Q: One tyrosine stands out on a helix at this site of the META domain-containing protein from Acetobacteraceae. How does the starting nanobody meet it?

Target: MRRWLLAGLVLSATGCATQASYQRHVDGFIGQDATRLYLGWGAPMRMAPLPGGGLAVSFLSNVLASPGFGWRGCETTFILDQDGIVRLASFHGNNCLL

Starting binder: QVQLQESGGGLVQAGGSLRLSCAVSGSISSIYVLDWYRQAPGKQRELVASLWINGIRLYADSVKGRFTITRDNAKNTVYLQMNSLKPEDTAVYYCHAFAPASPDSDLLSSYWGQGTQVTVSS

Predicted structure:
Amino acid sequence: MRRWLLAGLVLSATGCATQASYQRHVDGFIGQDATRLYLGWGAPMRMAPLPGGGLAVSFLSNVLASPGFGWRGCETTFILDQDGIVRLASFHGNNCLL
Amino acid sequence: QVQLQESGGGLVQAGGSLRLSCAVSGSISSIYVLDWYRQAPGKQRELVASLWINGIRLYADSVKGRFTITRDNAKNTVYLQMNSLKPEDTAVYYCHAFAPASPDSDLLSSYWGQGTQVTVSS
Repeated sequence: MRRWLLAGLVLSATGCATQASYQRHVDGFIGQDATRLYLGWGAPMRMAPLPGGGLAVSFLSNVLASPGFGWRGCETTFILDQDGIVRLASFHGNNCLL
Repeated sequence: QVQLQESGGGLVQAGGSLRLSCAVSGSISSIYVLDWYRQAPGKQRELVASLWINGIRLYADSVKGRFTITRDNAKNTVYLQMNSLKPEDTAVYYCHAFAPASPDSDLLSSYWGQGTQVTVSS
């Protein structure tokens, strides 16, 4: 119980600061065009056309495999409108770091 | 699986023009990103032009206004029109694509052609 709570507090505090910093970084691409994504993020992991001519583009980063911790990584997804402008940035994963 | 074959390279005088072609096996309309890269001797391979499935076109600063990427879906071919060529454009040019690894996958794989030599003499 106490070890679980201490581990939770440490992960939560570290995770909140790291997530806030990462969110600010990826939000910096909102309003930018697809050129910034390709030049800055490189090879897309997946892409999906959206209704209305938009595009979802995902990038994988910070991939680590570690004994005892399992897979680590970060998937960042940008939503482009029909003109190729980034309108939304989101992420998920357990290793979203700058 | 996607296969790419470049053609149209050769020797051209500075100020001249050349059009590269990249023949695509399978449907070009299912390819998400089509690129031209180039690599000069002793240099890293660099992106020259890119065409995305939604119509976005990207160009390296060194070629903007001189090079144009287009595609012809009926011929399953992507083109690089190169105008006002300079000796520094001398390189091996590679066609590249991002496309799904299989029909069931949303993960993209990278596919490369074998390259075509472009030599621009002064």

A: Numbering each chain sequentially, that is target Y38, surrounded by binder D35, L47, S50, W52, L58 and F98. Nearby, the binder's CDR1 and CDR3 loops meet the target stretch from P44 to P49. All structures and outcomes here are predictions, untested by experiment.

Q: With that as the working design, what does D106M/L108N do?

A: Computed binding goes down sharply. Binder D106 forms a salt bridge with target R46, while L108 lies along target P44 to M47. The variant cannot be placed reliably, and losing either the charge or the hydrophobic side chain could be responsible.

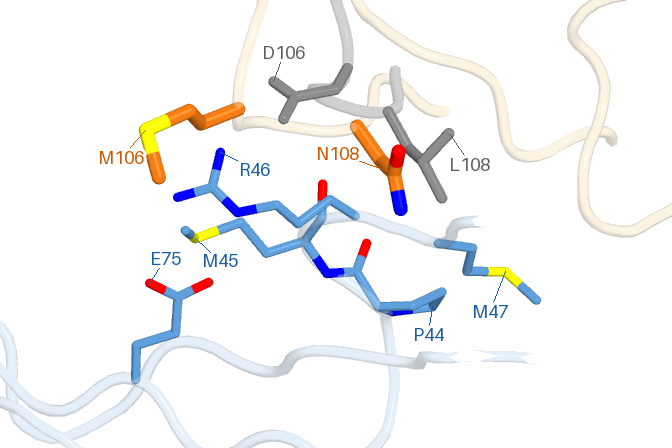
D106M/L108N overlaid on the earlier pose near target P44 to M47, with old side chains gray, new ones orange and target residues blue. Dashes in these pictures mark polar contacts in a single prediction; only those that persist from model to model count as bonds in the text.

Q: What about Y32H in CDR1?

A: It is predicted to be very damaging. The tyrosine rests against target M47 and P49. Histidine, smaller and more polar, may cover them less well, though its contacts are uncertain.

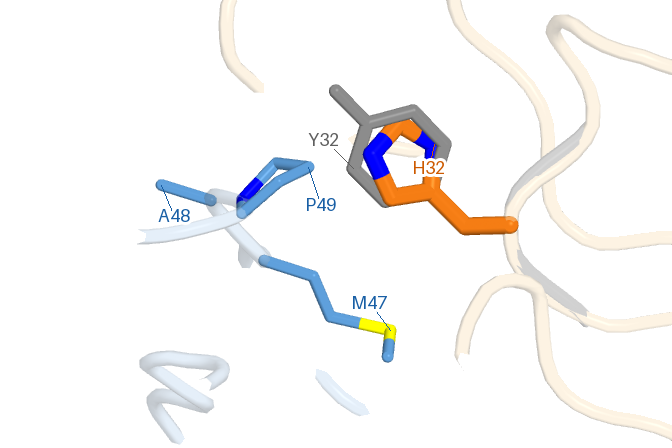
Y32H overlaid on the earlier pose, by target M47, A48 and P49.

Q: And I56Y/D106M?

A: The modelled interface deteriorates greatly, leaving no dependable arrangement. A bulky ring replaces the isoleucine touching target A34 and G84, and the charge facing target R46 disappears. These effects cannot be separated.

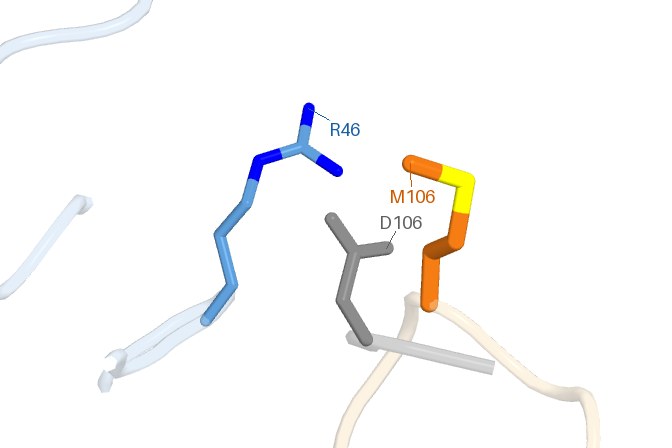
D106M overlaid on the earlier pose, beside target R46.

Q: How does L58D fare in CDR2?

A: Computed binding falls steeply. The leucine sits against T35 and Y38 on the target helix. The new geometry is unclear, but burying a charge there is probably costly.

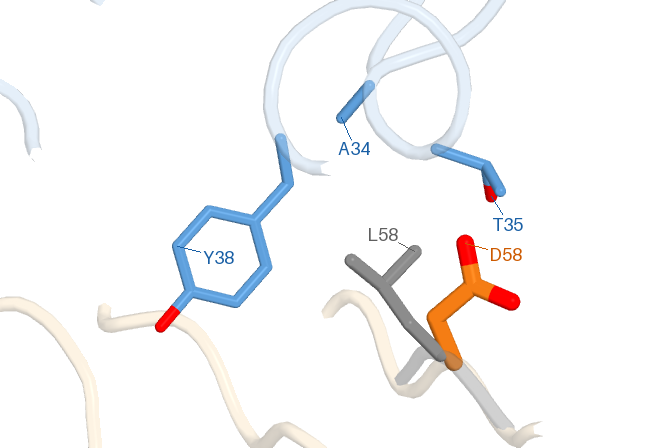
L58D overlaid on the earlier pose, by target A34, T35 and Y38.

Q: What happens with Y32H/D106E?

A: The pair is predicted to be highly damaging, with no trustworthy placement. Glutamate keeps the charge that pairs with target R46, but does not rescue the histidine edit.

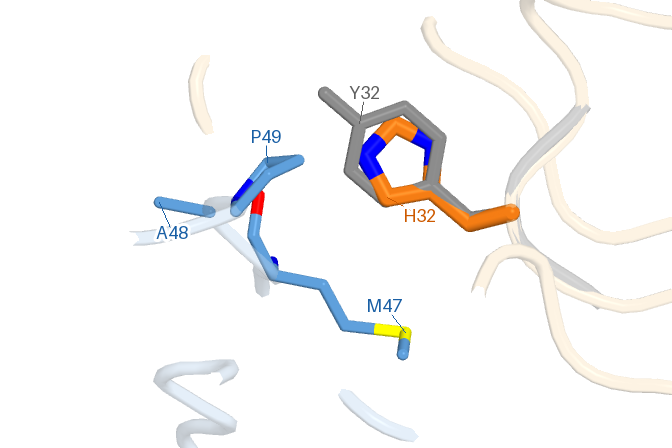
Y32H overlaid on the earlier pose, near target M47 to P49.

Q: And L58F/F98I?

A: The modelled interface deteriorates badly. Both original side chains touch target Y38, and binder F98 also meets target A43 and P44. Reshaping both may spoil the fit, but the new contacts are unresolved.

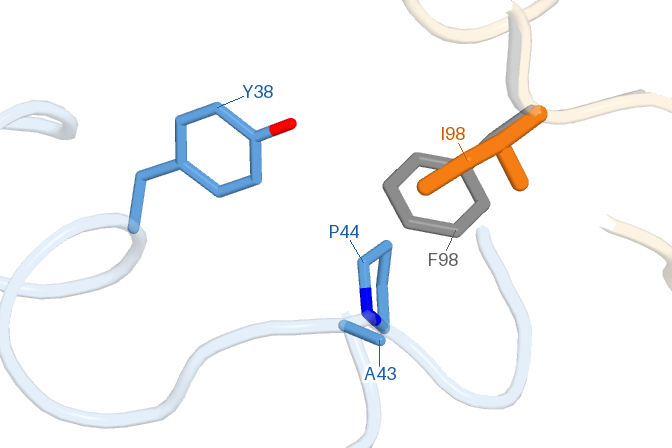
F98I overlaid on the earlier pose, by target Y38, A43 and P44.

Q: What does D106P do alone?

A: Computed binding drops a long way, and the binder's position becomes uncertain. Proline cannot form the salt bridge to target R46 and also constrains the backbone, so charge or CDR3 shape could matter.

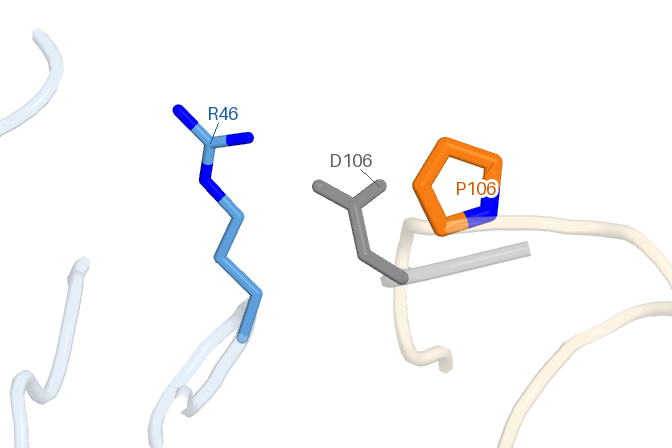
D106P beside target R46.

Q: How about S50N?

A: It is predicted to be severely damaging. This small CDR2 serine sits directly against target Y38. Asparagine may crowd the ring, although no reliable structure shows it.

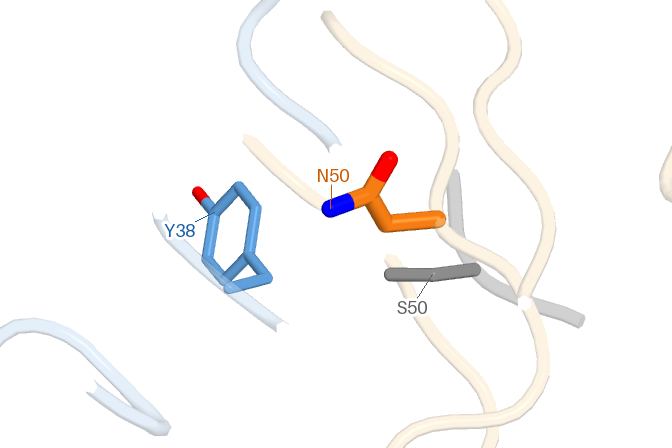
S50N beside target Y38.

Q: And N54G/D106A?

A: Computed binding goes far down, without a settled arrangement. Binder N54 only grazes target G53, L55 and D81. Glycine may loosen CDR2, while alanine gives up the pairing with target R46.

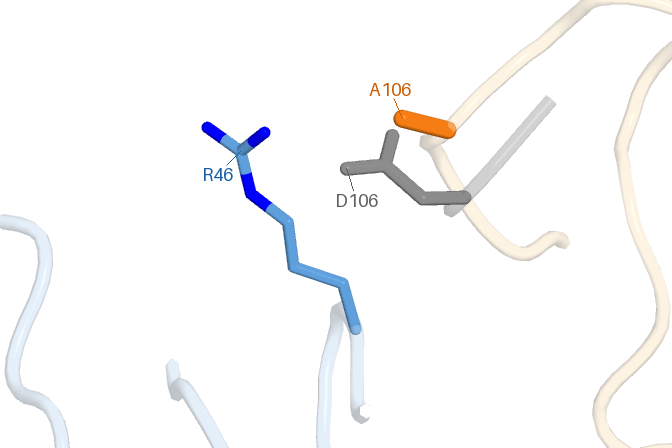
D106A beside target R46.

Q: What comes of L58S/D106S?

A: The modelled interface deteriorates severely. The serines' contacts are unknown, but they offer neither leucine's bulk against the target helix nor aspartate's charge. The working design is still the starting sequence.

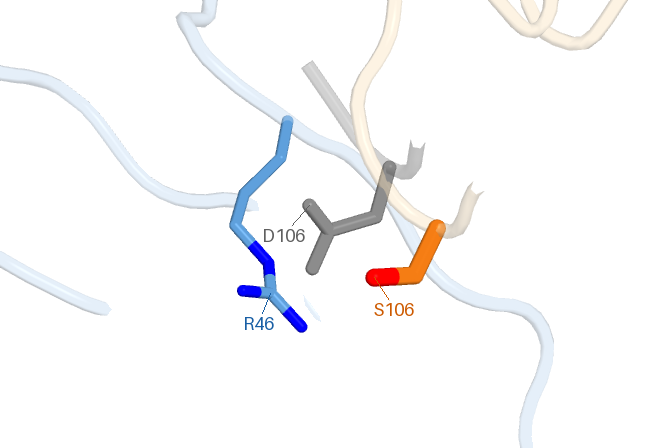
D106S beside target R46.

Q: What about Y32H/F98M?

A: The modelled interface improves, and this becomes the working design. Binder H32 keeps target M47 but loses P49, while binder M98 keeps target A43 and P44 but leaves Y38. Hydrogen bonds appear from binder Y37 to target Y38 and from binder N54 to the target G53 backbone. Binder I56 and L108 lose target A34 and M47, respectively.

Since Y32H alone is very damaging, F98M makes the difference in this background, perhaps because flexible methionine lets the interface resettle.

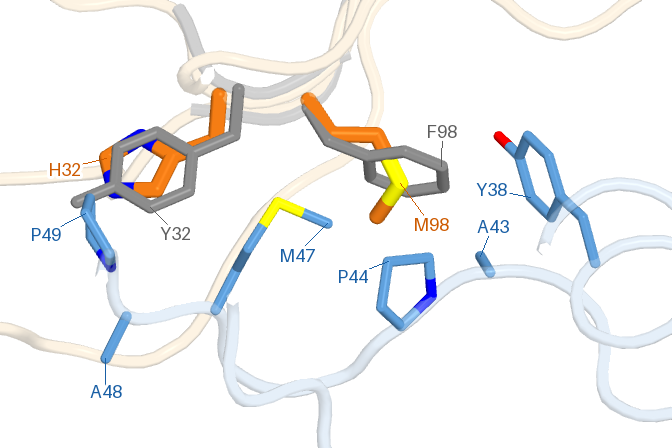
Y32H/F98M with target Y38, A43, P44, M47 and P49.

Q: From there, what does I31V do?

A: It is predicted to be tolerated, with essentially no change, and is not kept. Neither side chain at this CDR1 position makes lasting contact with the target.

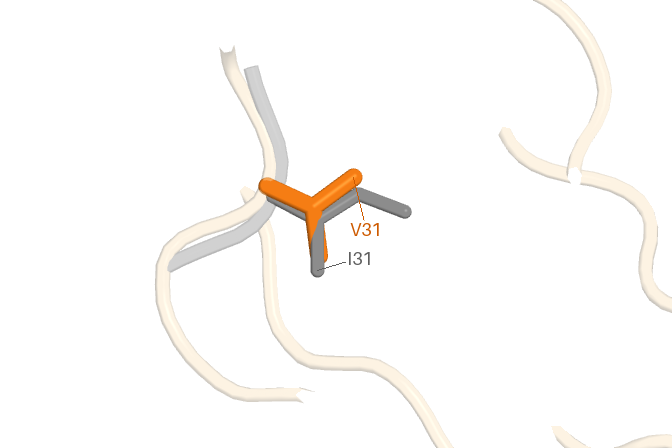
I31V, with no target residue near enough to draw.

Q: And L58F/D106Y?

A: Computed binding goes down heavily. Binder position 58 keeps target T35 but trades A34 and Y38 for L39. Binder Y106 exchanges the salt bridge for contact with target M47, A48 and P49, including a backbone hydrogen bond to M47. Binder M98 also loses target P44. The new contacts apparently cannot replace the old.

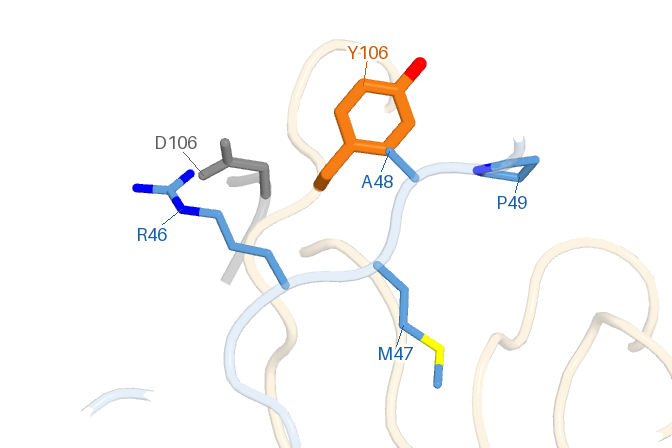
D106Y with target R46 to P49.

Q: How does N54P fare?

A: Computed binding stays about level, and the working design retains N54. Proline loses the hydrogen bond and merely brushes target G53. Binder positions 52 and 54 release target L55, but binder I53 picks it up, which may compensate.

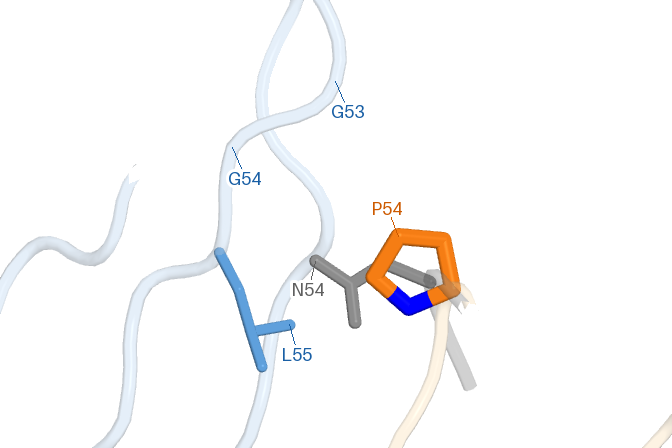
N54P with target G53, G54 and L55.

Q: What about M98F/S109Y?

A: It is predicted to be damaging. Phenylalanine regains target Y38, but binder N54 loses its hydrogen bond to target G53. Binder position 109 has no stable contact either way, which points to the reversion, though this trial does not isolate it.

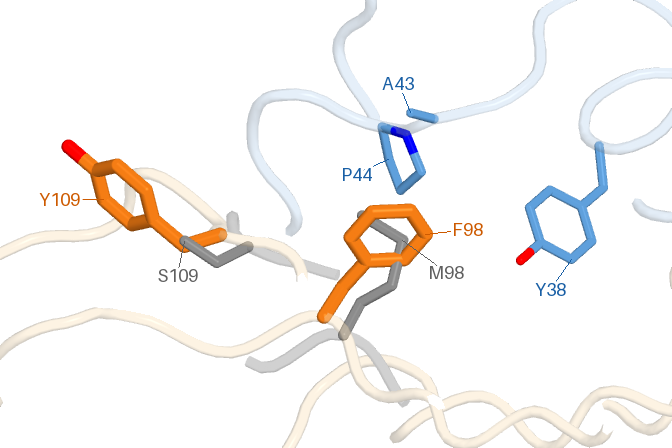
M98F/S109Y with target Y38, A43 and P44.

Q: And L58M/H96P?

A: The modelled interface deteriorates drastically, with no credible placement. Binder L58 fits against target A34, T35 and Y38, whereas binder H96 only skims that tyrosine. Methionine may fit less well, or proline may distort the base of CDR3.

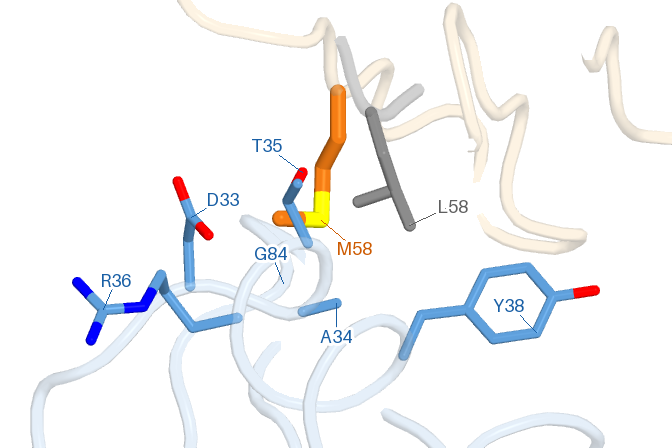
L58M overlaid on the earlier pose, by target A34, T35 and Y38.

Q: What does D35S/W52V do?

A: Computed binding plunges. Binder D35 hydrogen-bonds to target Y38, and binder W52 spans target A34, Y38, M47, L55, V57 and L80. The shorter replacements probably cannot reach as far, though their positions are undetermined.

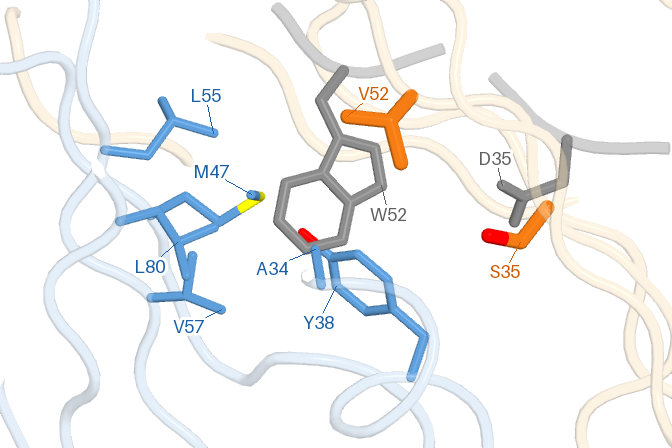
D35S/W52V with target A34, Y38, M47, L55, V57 and L80.

Q: How about I56M/L108M?

A: The modelled interface deteriorates. Binder position 56 moves from target G84 to A34. Binder M108 keeps the backbone hydrogen bond with target M45 but swaps P44 for M47, and binder D106 gains a backbone hydrogen bond with that M47. These exchanges do not clearly explain the decline.

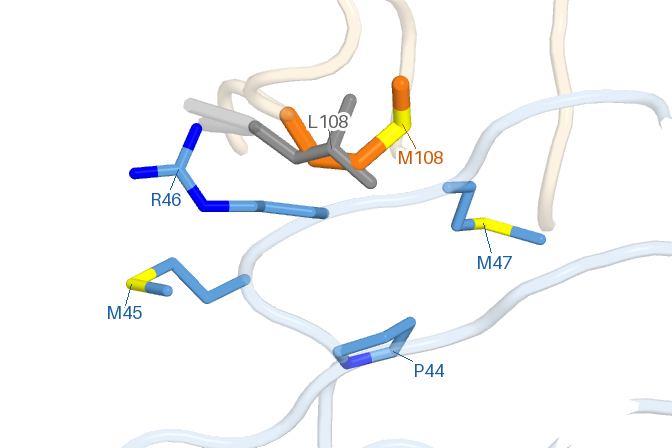
L108M with target P44 to M47.

Q: And I56L?

A: It is predicted to be strongly advantageous and joins the working design. Leucine keeps target G84 and adds D83, although binder Y37 loses its hydrogen bond to target Y38. Branching farther from the backbone may suit this target loop, but so modest a contact change hardly explains the size of the gain.

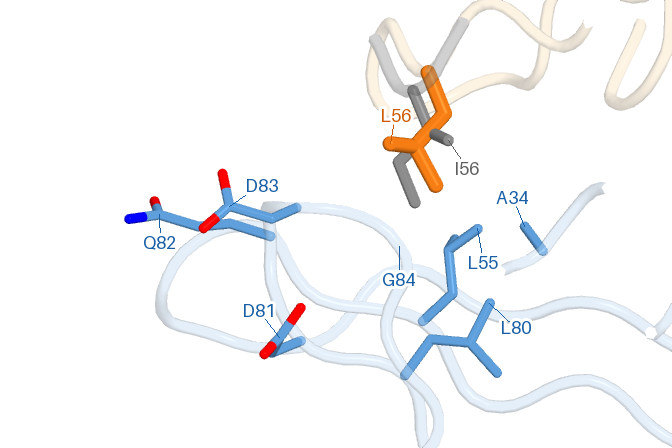
I56L with target A34, L55 and L80 to G84.

Q: Which design is best overall?

A: The one carrying Y32H/I56L/F98M, whose interface is confidently modelled and whose computed binding is far above the start.

Final binder: QVQLQESGGGLVQAGGSLRLSCAVSGSISSIHVLDWYRQAPGKQRELVASLWINGLRLYADSVKGRFTITRDNAKNTVYLQMNSLKPEDTAVYYCHAMAPASPDSDLLSSYWGQGTQVTVSS

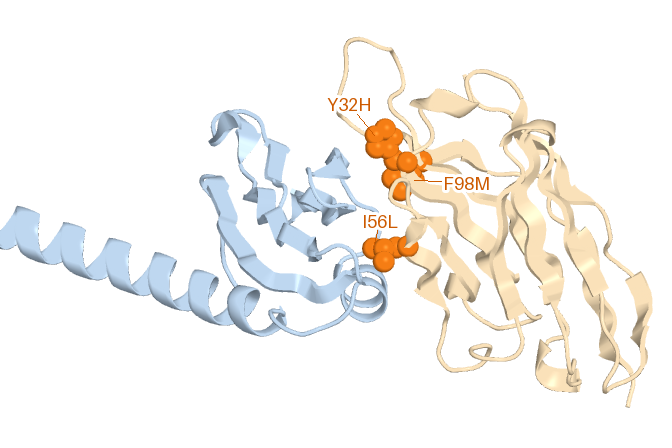
The final complex, target pale blue and binder pale orange, with changed side chains as orange spheres.

Q: So what does this target want from a binder?

A: The predictions favor a close fit around target Y38: a hydrogen bond from binder D35, a small side chain at 50, and hydrophobic cover from L47, W52 and L58. Along the target strand, they favor binder D106 pairing with target R46, and leucines at 107 and 108, the latter bonded through its backbone to target M45. Binder L56 suits target D83 and G84. Binder H32, which in the final model hydrogen-bonds to the target M47 backbone, is favored only alongside M98, which covers target A43 and P44.

Binder positions 31 and 54 allow some latitude. The predictions argue against aspartate at 58, asparagine at 50 and proline at 106. Shrinking binder D35 and W52, replacing L108 or otherwise neutralizing D106 also looks unfavorable, though that evidence comes only from combined edits.